Side-chain swaps in an antibody Fv directed at a DUF7662 protein

The target was a DUF7662 domain-containing protein from the Terrabacteria group, and the sequence used may represent just one domain of it.

Target sequence: MYSGKYLPIYDYLRKVKTNEVTLSFGEIEEILKFTLPKSAYIHSAWWANDIKSHPQAKSWLQAGWKTKKIELRKTVTFEKTLAPLL

Starting Fv: VH: QVQLQQSGPRLVRPSQTLSLTCAISGDSVSAPHARWSWIRQSPSRGLEWLGRTRILPVPTNDYAVSVKSRITVNPDTSRNQFTLQLNSVTPEDTALYYCARNGPRTTGSAVHYFLYWGQGTLVTVSS VL: QSALTQPASVSGSPGQSITISCTGTSSDVGGRDYVNWYQQHPDKAPKVLLYEVSKRPSGVSSRFSGSKSGNTASLTISGLQAEDQADYHCSSFNLKVGFVFGGGTKLTVL

The predicted pose of the binder on its target:
Amino acid sequence: MYSGKYLPIYDYLRKVKTNEVTLSFGEIEEILKFTLPKSAYIHSAWWANDIKSHPQAKSWLQAGWKTKKIELRKTVTFEKTLAPLL
Amino acid sequence: QVQLQQSGPRLVRPSQTLSLTCAISGDSVSAPHARWSWIRQSPSRGLEWLGRTRILPVPTNDYAVSVKSRITVNPDTSRNQFTLQLNSVTPEDTALYYCARNGPRTTGSAVHYFLYWGQGTLVTVSS
Amino acid sequence: QSALTQPASVSGSPGQSITISCTGTSSDVGGRDYVNWYQQHPDKAPKVLLYEVSKRPSGVSSRFSGSKSGNTASLTISGLQAEDQADYHCSSFNLKVGFVFGGGTKLTVL
């Protein structure tokens, strides 16, 4: 169960019925109710699917999703995984 | 061409519920990334966003803090429309009410402006 | 008590340029580029002129331009025409509050 800063992303993605969803950076900030950090806008690595280096990744990985395609400053595409990480 | 047609009563008594309907043509209430809002306008407060609804990808409603305890916005896929319900109205709720849709999806992050507007419904709250 | 501050009125002569200001805070106007401008003629719904500070939807004249500096956005109308006489509203998006509007500016073309 994710309980960190990015909990609204976790909660949102658990409700998505499709296997893929594309969100604009603006839509992600509306879900969060706060702005993403500069590194999320500048570095695709911020969106990497690596819990060890990127603890924010727990919010989508533990929801059963992974990032698939990053268009910095524009959109993030999430893809549903076969099994959620614990 | 998206068109929004409003209907509903023009006079509502204090403490009752104000109910308005916005019928959609040229688009679907469940269109991807579409966001359907109610906005009102009065001489004393100008334009005031009340709330919005969306169906996809996740059904979501957002309401202005000033009305959050009294407002409901509901989409209706079978009739291709969405409604406003504002409970416990007072004369302060007298205004010209508009429904609106955000800008087209093809403009990237253009979900933060209102491109399509209904014709407006002047609602008076009075005894 | 509008969330965003606009002058109550401005005026100009045909052919001149005018500028309408819209001042907010770092949480709305200053924070992200979500500032929009709407034109409203009497008895009509608002019509978007600009979105994301300076972008024009299809069909809007290039006489309308927008900019932002700090917490103040500006709408500039060049080559004023009689049909530009209308009310002008700015709006923005605050992540905590939602959409916020200015009080509106009445433009008179003399």

The site centred on an acidic helical stretch carrying Glu27, Glu29 and Glu30. It also took in the following loop, from Lys33 to Thr35, and a patch formed by Tyr12, Lys15, Val16 and Val21. Binder residues are marked HC (heavy chain) or LC (light chain) and numbered sequentially along each chain; unmarked residues belong to the target. All structures and effects on binding came from a model, and none was measured in the laboratory.

At the start, HC Arg35, HC Arg52 and HC Arg54 shared the salt bridges to Glu27 and Glu30, while LC Arg32 paired with Glu29. LC Leu95 lay against the loop, and HC Pro57 and HC Val58 covered the patch. Each variant was built on and compared with the best design so far, termed the reference.

1. The variant carrying HC N102G and HC V111I was predicted to bind more tightly and became the reference. HC Val111 had only grazed Glu30, whereas isoleucine, one carbon larger, packed against Glu27. HC position 102 made no lasting target contact in either form. The added packing offered a plausible explanation, although the two swaps were not separated.

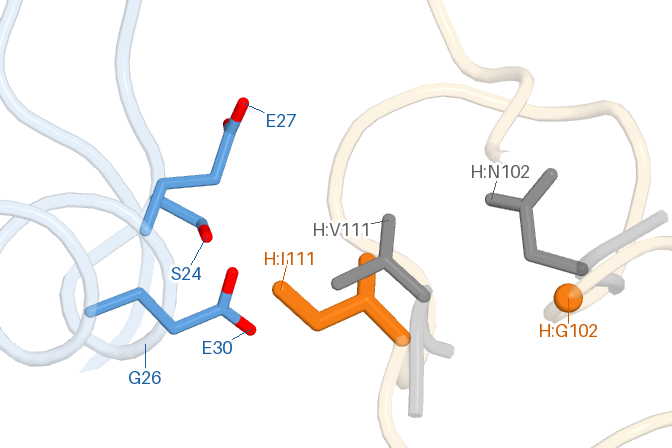
HC V111I and HC N102G with target Ser24, Gly26, Glu27 and Glu30, showing old side chains in gray, new ones in orange and target residues in blue. Dashes in these pictures mark polar contacts in a single prediction; the text counts only contacts that most of the models share.

2. Combining HC V58W, HC H112K, LC L95W and LC K96H gave a variant that scored far below the reference. Previously, HC Val58 had rested on Tyr12, Lys15 and Val16, HC His112 had hydrogen-bonded to Glu30, and LC Leu95 had fitted against Glu29 and the loop, where LC Lys96 brushed Lys33. The variant could not be placed reliably, so crowding by the two tryptophans remained a conjecture.

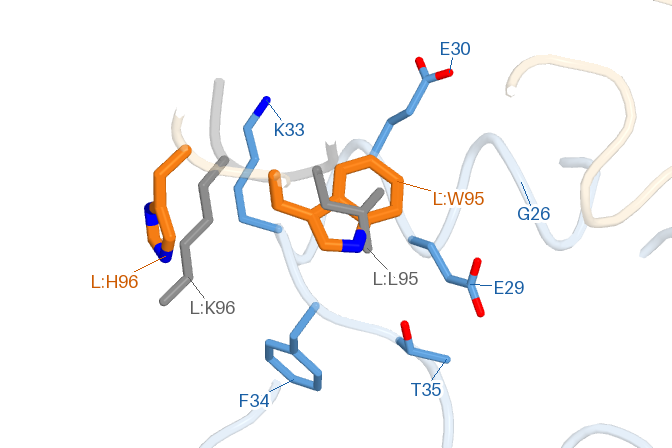
LC L95W and LC K96H beside target Glu29, Glu30 and Lys33 to Thr35.

3. Together, HC G103V, HC R105I, HC G108T and LC K55E were expected to reduce affinity sharply. None of the original residues had held a steady contact, and HC Thr108 only skimmed Ser24, Lys74 and Thr75. Elsewhere, HC Ile111 lost its packing against Glu27, as did LC Arg32 against Thr35. Replacing two glycines with branched residues may have strained CDR-H3.

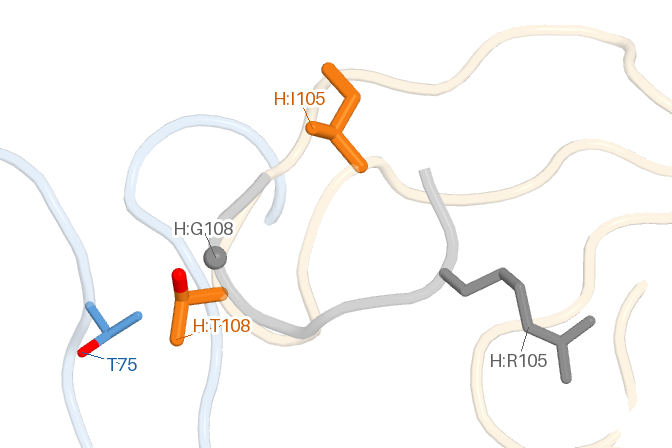
HC G108T and HC R105I shown with target Thr75.

4. With HC V58M and LC L95Y, the Fv was predicted to bind much more weakly. Compact aliphatic residues on the Tyr12 patch and the target loop gave way to a flexible thioether and a broad aromatic ring. No dependable binding arrangement emerged, which suggested that shape mattered at one or both positions.

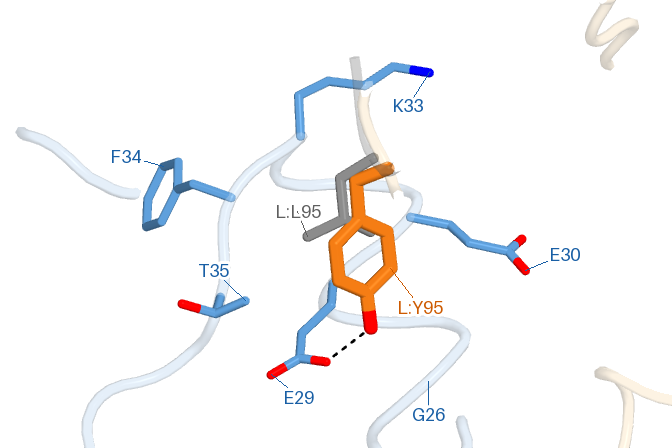
LC L95Y near target Gly26, Glu29, Glu30 and Lys33 to Thr35.

5. The pair HC R54H and LC L95E scored far below the reference. It removed an arginine that had bridged to Glu27 and put a carboxylate where leucine had packed beside Glu29. Repulsion from the acidic helix was a reasonable inference, but the modelled complex was too uncertain to show new contacts.

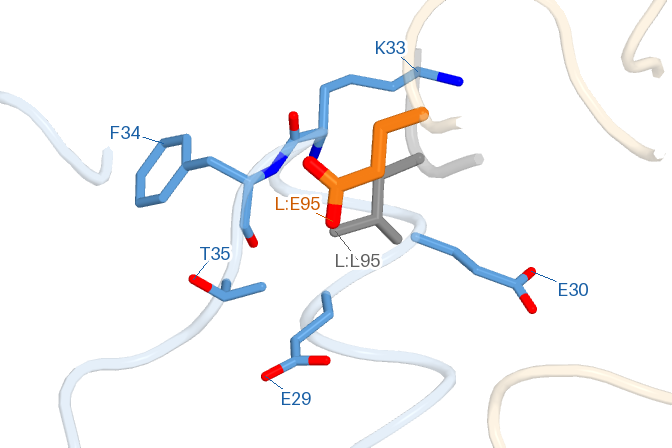
LC L95E, with the variant overlaid on the earlier pose, beside target Glu29, Glu30 and Lys33 to Thr35.

6. HC R54D with HC V58L left predicted affinity about unchanged, and the reference was kept. HC Leu58 still covered Tyr12 and Lys15, though not Val16. Glu27 lost its salt bridges to HC positions 54 and 35 and its packing with HC Ile111. However, HC Arg105 now paired with Glu27 and hydrogen-bonded to the Thr22 backbone, perhaps compensating.

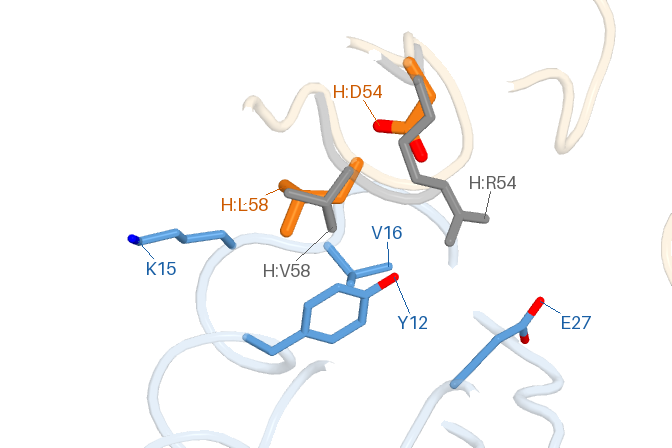
HC V58L and HC R54D with target Tyr12, Lys15, Val16 and Glu27.

7. Four CDR-H3 swaps, HC R105E, HC T106L, HC G108S and HC H112F, were expected to enhance affinity and were carried forward. HC Phe112 stayed on Gly26, whose lack of a side chain leaves room for a ring, but gave up the histidine's contacts with Glu30. HC Leu106 made new, light contacts around Thr22, and HC Ser108 around Gly26 and Arg73, while HC Glu105 had no steady partner. HC His33 gained a hydrogen bond and packing with Glu27, and HC Arg54 bridged to Glu30, which LC Phe93 left. The benefit may have come from this broader resettling.

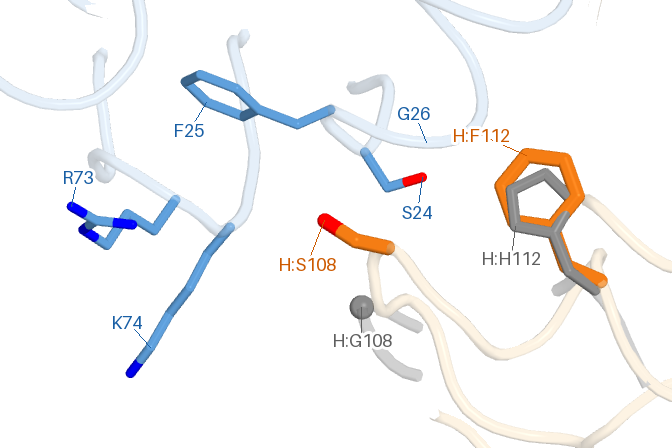
HC G108S and HC H112F, with the old binder overlaid on the new pose, near target Ser24 to Gly26, Arg73 and Lys74.

8. A variant with HC R54H and HC I111T scored about level with the reference and was not retained. The HC Arg54 salt bridge to Glu30 disappeared, and HC Thr111 traded packing against Glu27 and Glu30 for a hydrogen bond to Glu30, which HC Phe112 also reached. Tolerance of HC R54H here pointed to LC L95E as the likelier problem in variant 5, although the backgrounds differed.

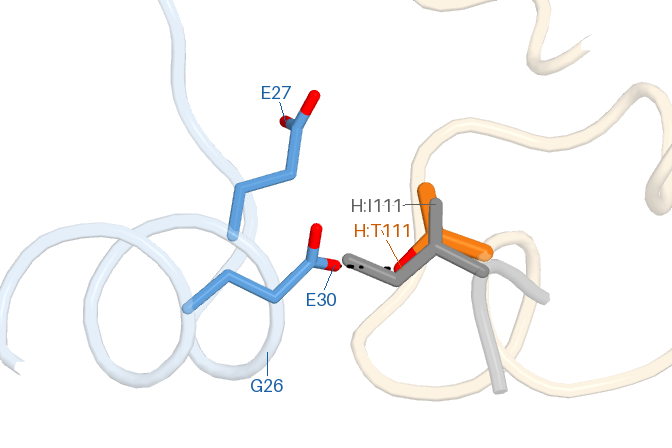
HC I111T beside target Gly26, Glu27 and Glu30.

9. Weaker binding was predicted for HC L106F, HC S108G, LC R32K and LC Y34N in combination. HC Phe106 and HC Gly108 formed hydrogen bonds through their backbones to Ser24 and Gly26, respectively, and LC Lys32 preserved the salt bridge to Glu29. The shorter LC Asn34, however, lost the tyrosine's hydrogen bond to Glu29, and heavy-chain packing against Glu27 and Glu30 thinned. These losses apparently outweighed the gains.

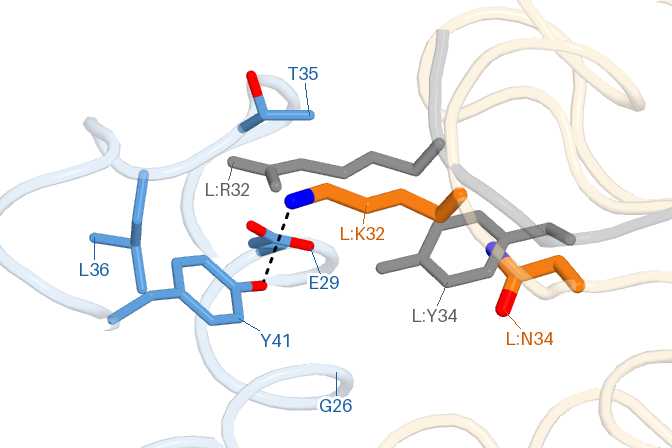
LC R32K and LC Y34N with target Gly26, Glu29, Thr35, Leu36 and Tyr41.

10. HC G102S together with LC G31A scored above the reference and replaced it. Neither position engaged the target steadily before or after, so the contacts did not explain the gain. Small side chains in place of glycine may have steadied the binder's loops.

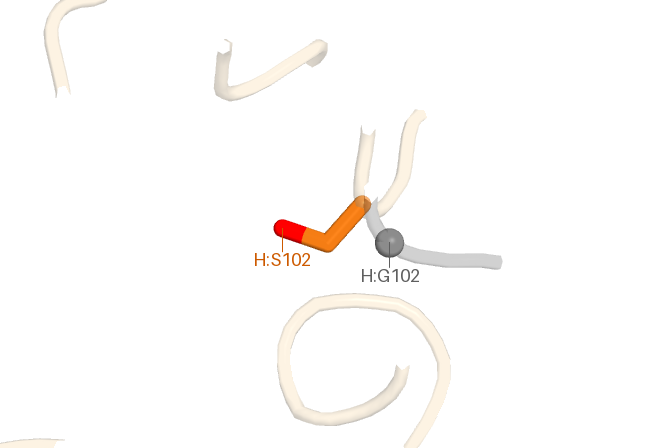
HC G102S, with no target residue near enough to be drawn.

11. The swaps HC H33K, HC V58Q, LC R32D and LC L95H were expected to reduce affinity greatly. LC Asp32 placed a negative charge beside Glu29, where arginine had formed a salt bridge while also bonding to Tyr41 and the Leu36 backbone. HC Gln58 scarcely reached the Tyr12 patch, and LC His95 lacked the leucine's contact with Thr35. HC Lys33 did gain a salt bridge to Glu27, but repulsion and lost packing probably dominated.

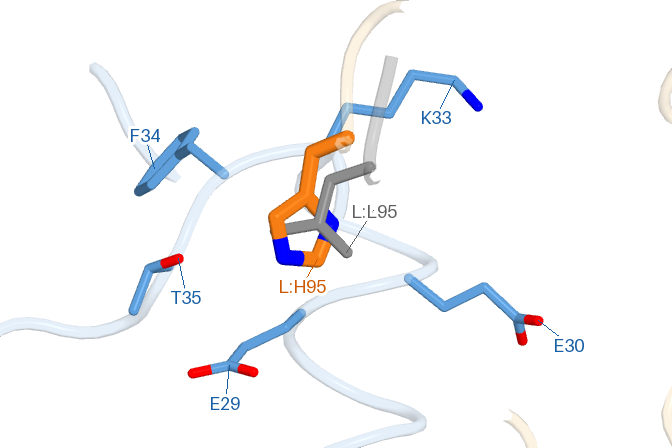
LC L95H alongside target Glu29, Glu30 and Lys33 to Thr35.

12. Introducing HC L56R and LC N94D made no appreciable difference to predicted binding, and the reference stood. Neither the old nor the new residues had a persistent target partner, so the added charges presumably lay outside the working interface.

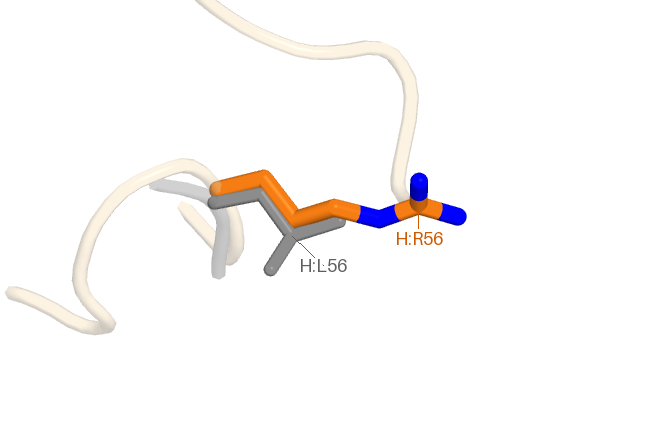
HC L56R, with no target residue within drawing distance.

13. The Fv bearing HC I111L and LC L95S was predicted to bind far more weakly. HC Ile111 had packed against Glu27 and Glu30, and LC Leu95 against Glu29 and the loop; no trustworthy placement was obtained for the variant. Because HC position 111 had accommodated valine and threonine, shrinking LC Leu95 to a small polar residue seemed the likelier cause.

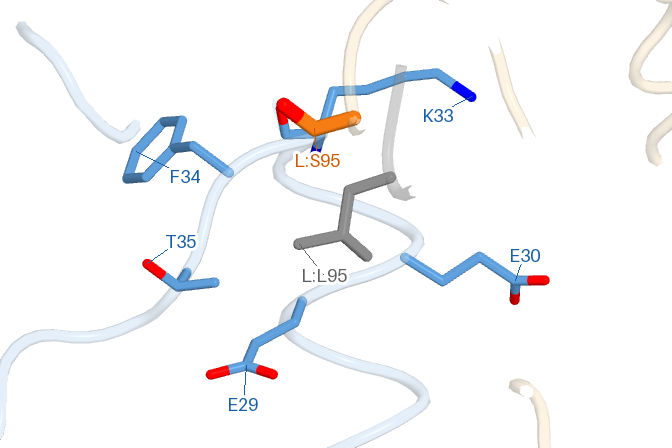
LC L95S with target Glu29, Glu30, Lys33, Phe34 and Thr35.

14. HC H33F paired with HC F112Y scored far below the reference. HC Tyr112 added hydrogen bonds to Glu30 and the Gly26 backbone. HC Phe33, lacking histidine's ring nitrogens, lost the hydrogen bond and packing with Glu27 and merely brushed Thr22, while HC Arg54 and HC Ile111 lost their contacts with Glu30. The new bonds apparently could not offset these losses, though neither swap was tested alone.

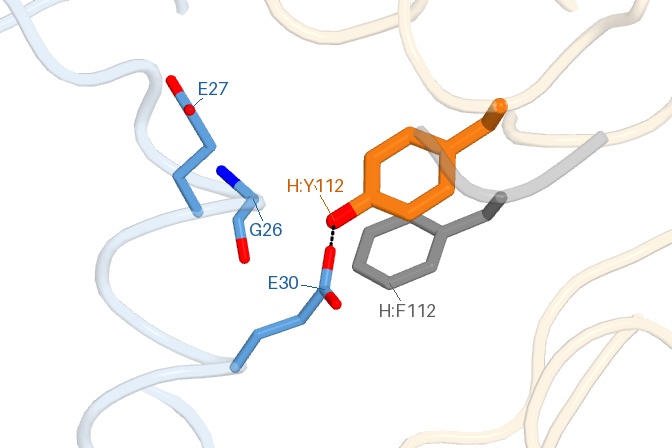
HC F112Y near target Gly26, Glu27 and Glu30.

15. A large reduction in affinity was expected from HC R54S, HC F112S, LC Y34N and LC L95K. The first three shortened side chains and removed contacts with Glu30, Gly26 and Glu29, respectively, and LC Lys95 kept only a glancing touch on Thr35. The Fv shifted on the target, with HC Pro57 moving from Val21 to Tyr12, Leu23 and Glu27, plausibly because several supports had gone at once.

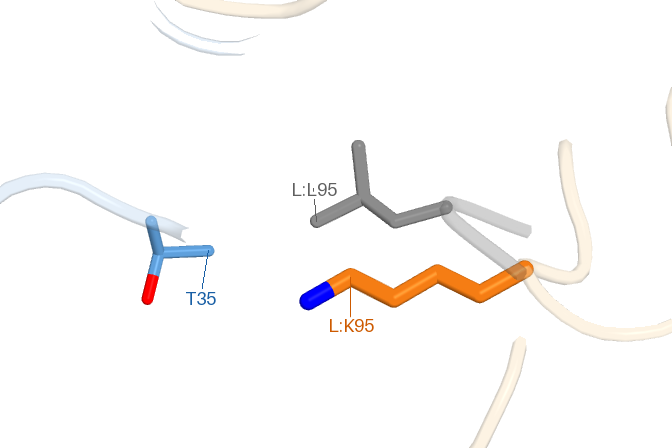
LC L95K and target Thr35, with the old binder overlaid on the new pose.

16. HC H33K with HC V58T was predicted to bind much more weakly. HC Thr58 kept the valine's packing partners, and HC Lys33 replaced the histidine's hydrogen bond to Glu27 with a salt bridge while bonding to the Thr22 backbone. HC Asp62 also paired with Lys33. Yet HC Arg35 stopped packing against Glu27 and HC Pro57 left Val21, both as in variant 11, and HC Arg54 lost its bridge to Glu30. Lysine may have unsettled its neighbours, or the threonine hydroxyl may have suited the patch poorly.

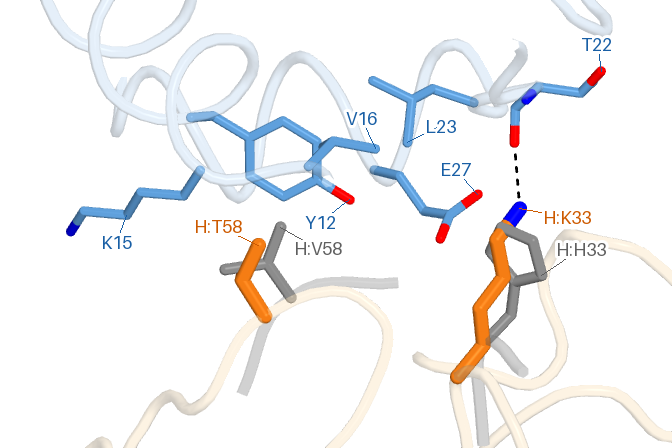
HC H33K and HC V58T with target Tyr12, Lys15, Val16, Thr22, Leu23 and Glu27.

The best design overall was variant 10, which had a confidently modelled interface and was predicted to bind far more tightly than the starting Fv. It differed from the start by HC N102S, HC R105E, HC T106L, HC G108S, HC V111I, HC H112F and LC G31A.

Final Fv: VH: QVQLQQSGPRLVRPSQTLSLTCAISGDSVSAPHARWSWIRQSPSRGLEWLGRTRILPVPTNDYAVSVKSRITVNPDTSRNQFTLQLNSVTPEDTALYYCARSGPELTSSAIFYFLYWGQGTLVTVSS VL: QSALTQPASVSGSPGQSITISCTGTSSDVGARDYVNWYQQHPDKAPKVLLYEVSKRPSGVSSRFSGSKSGNTASLTISGLQAEDQADYHCSSFNLKVGFVFGGGTKLTVL

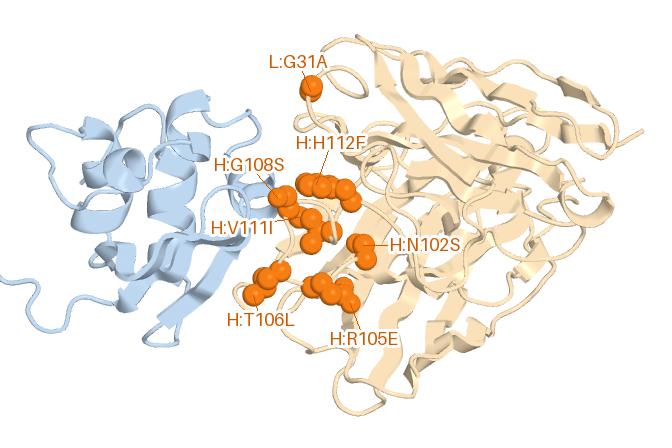
The final complex, with the target in pale blue, the binder in pale orange and side chains that differ from the start as orange spheres.

Overall, the predictions favored a binder that met the acidic helix with positive charges and hydrogen-bond donors. HC Arg35 and HC His33 served Glu27, HC Arg35 and HC Arg52 served Glu30, and LC Arg32 and LC Tyr34 served Glu29. HC Arg54 appeared replaceable when other contacts formed. Around this core, the preferred side chains were nonpolar and closely fitted: leucine at LC 95 against the target loop, proline at HC 57 and valine (or perhaps leucine) at HC 58 on the Tyr12 patch, isoleucine at HC 111 along the glutamates, and phenylalanine at HC 112 over Gly26. HC Leu106 and HC Ser108 extended the interface to Thr22 and the Arg73 backbone.

Because swaps always came in groups, these preferences remained inferences. The predictions most consistently disfavored variants that replaced LC Leu95, whether with an aromatic, polar or charged residue. They also went against those that replaced HC His33, shortened LC Tyr34, put a polar or very bulky residue at HC 58, or set an acid beside Glu29. Extra salt bridges and hydrogen bonds were not enough in themselves, and the favored designs refined CDR-H3 while leaving the surrounding anchor residues in place.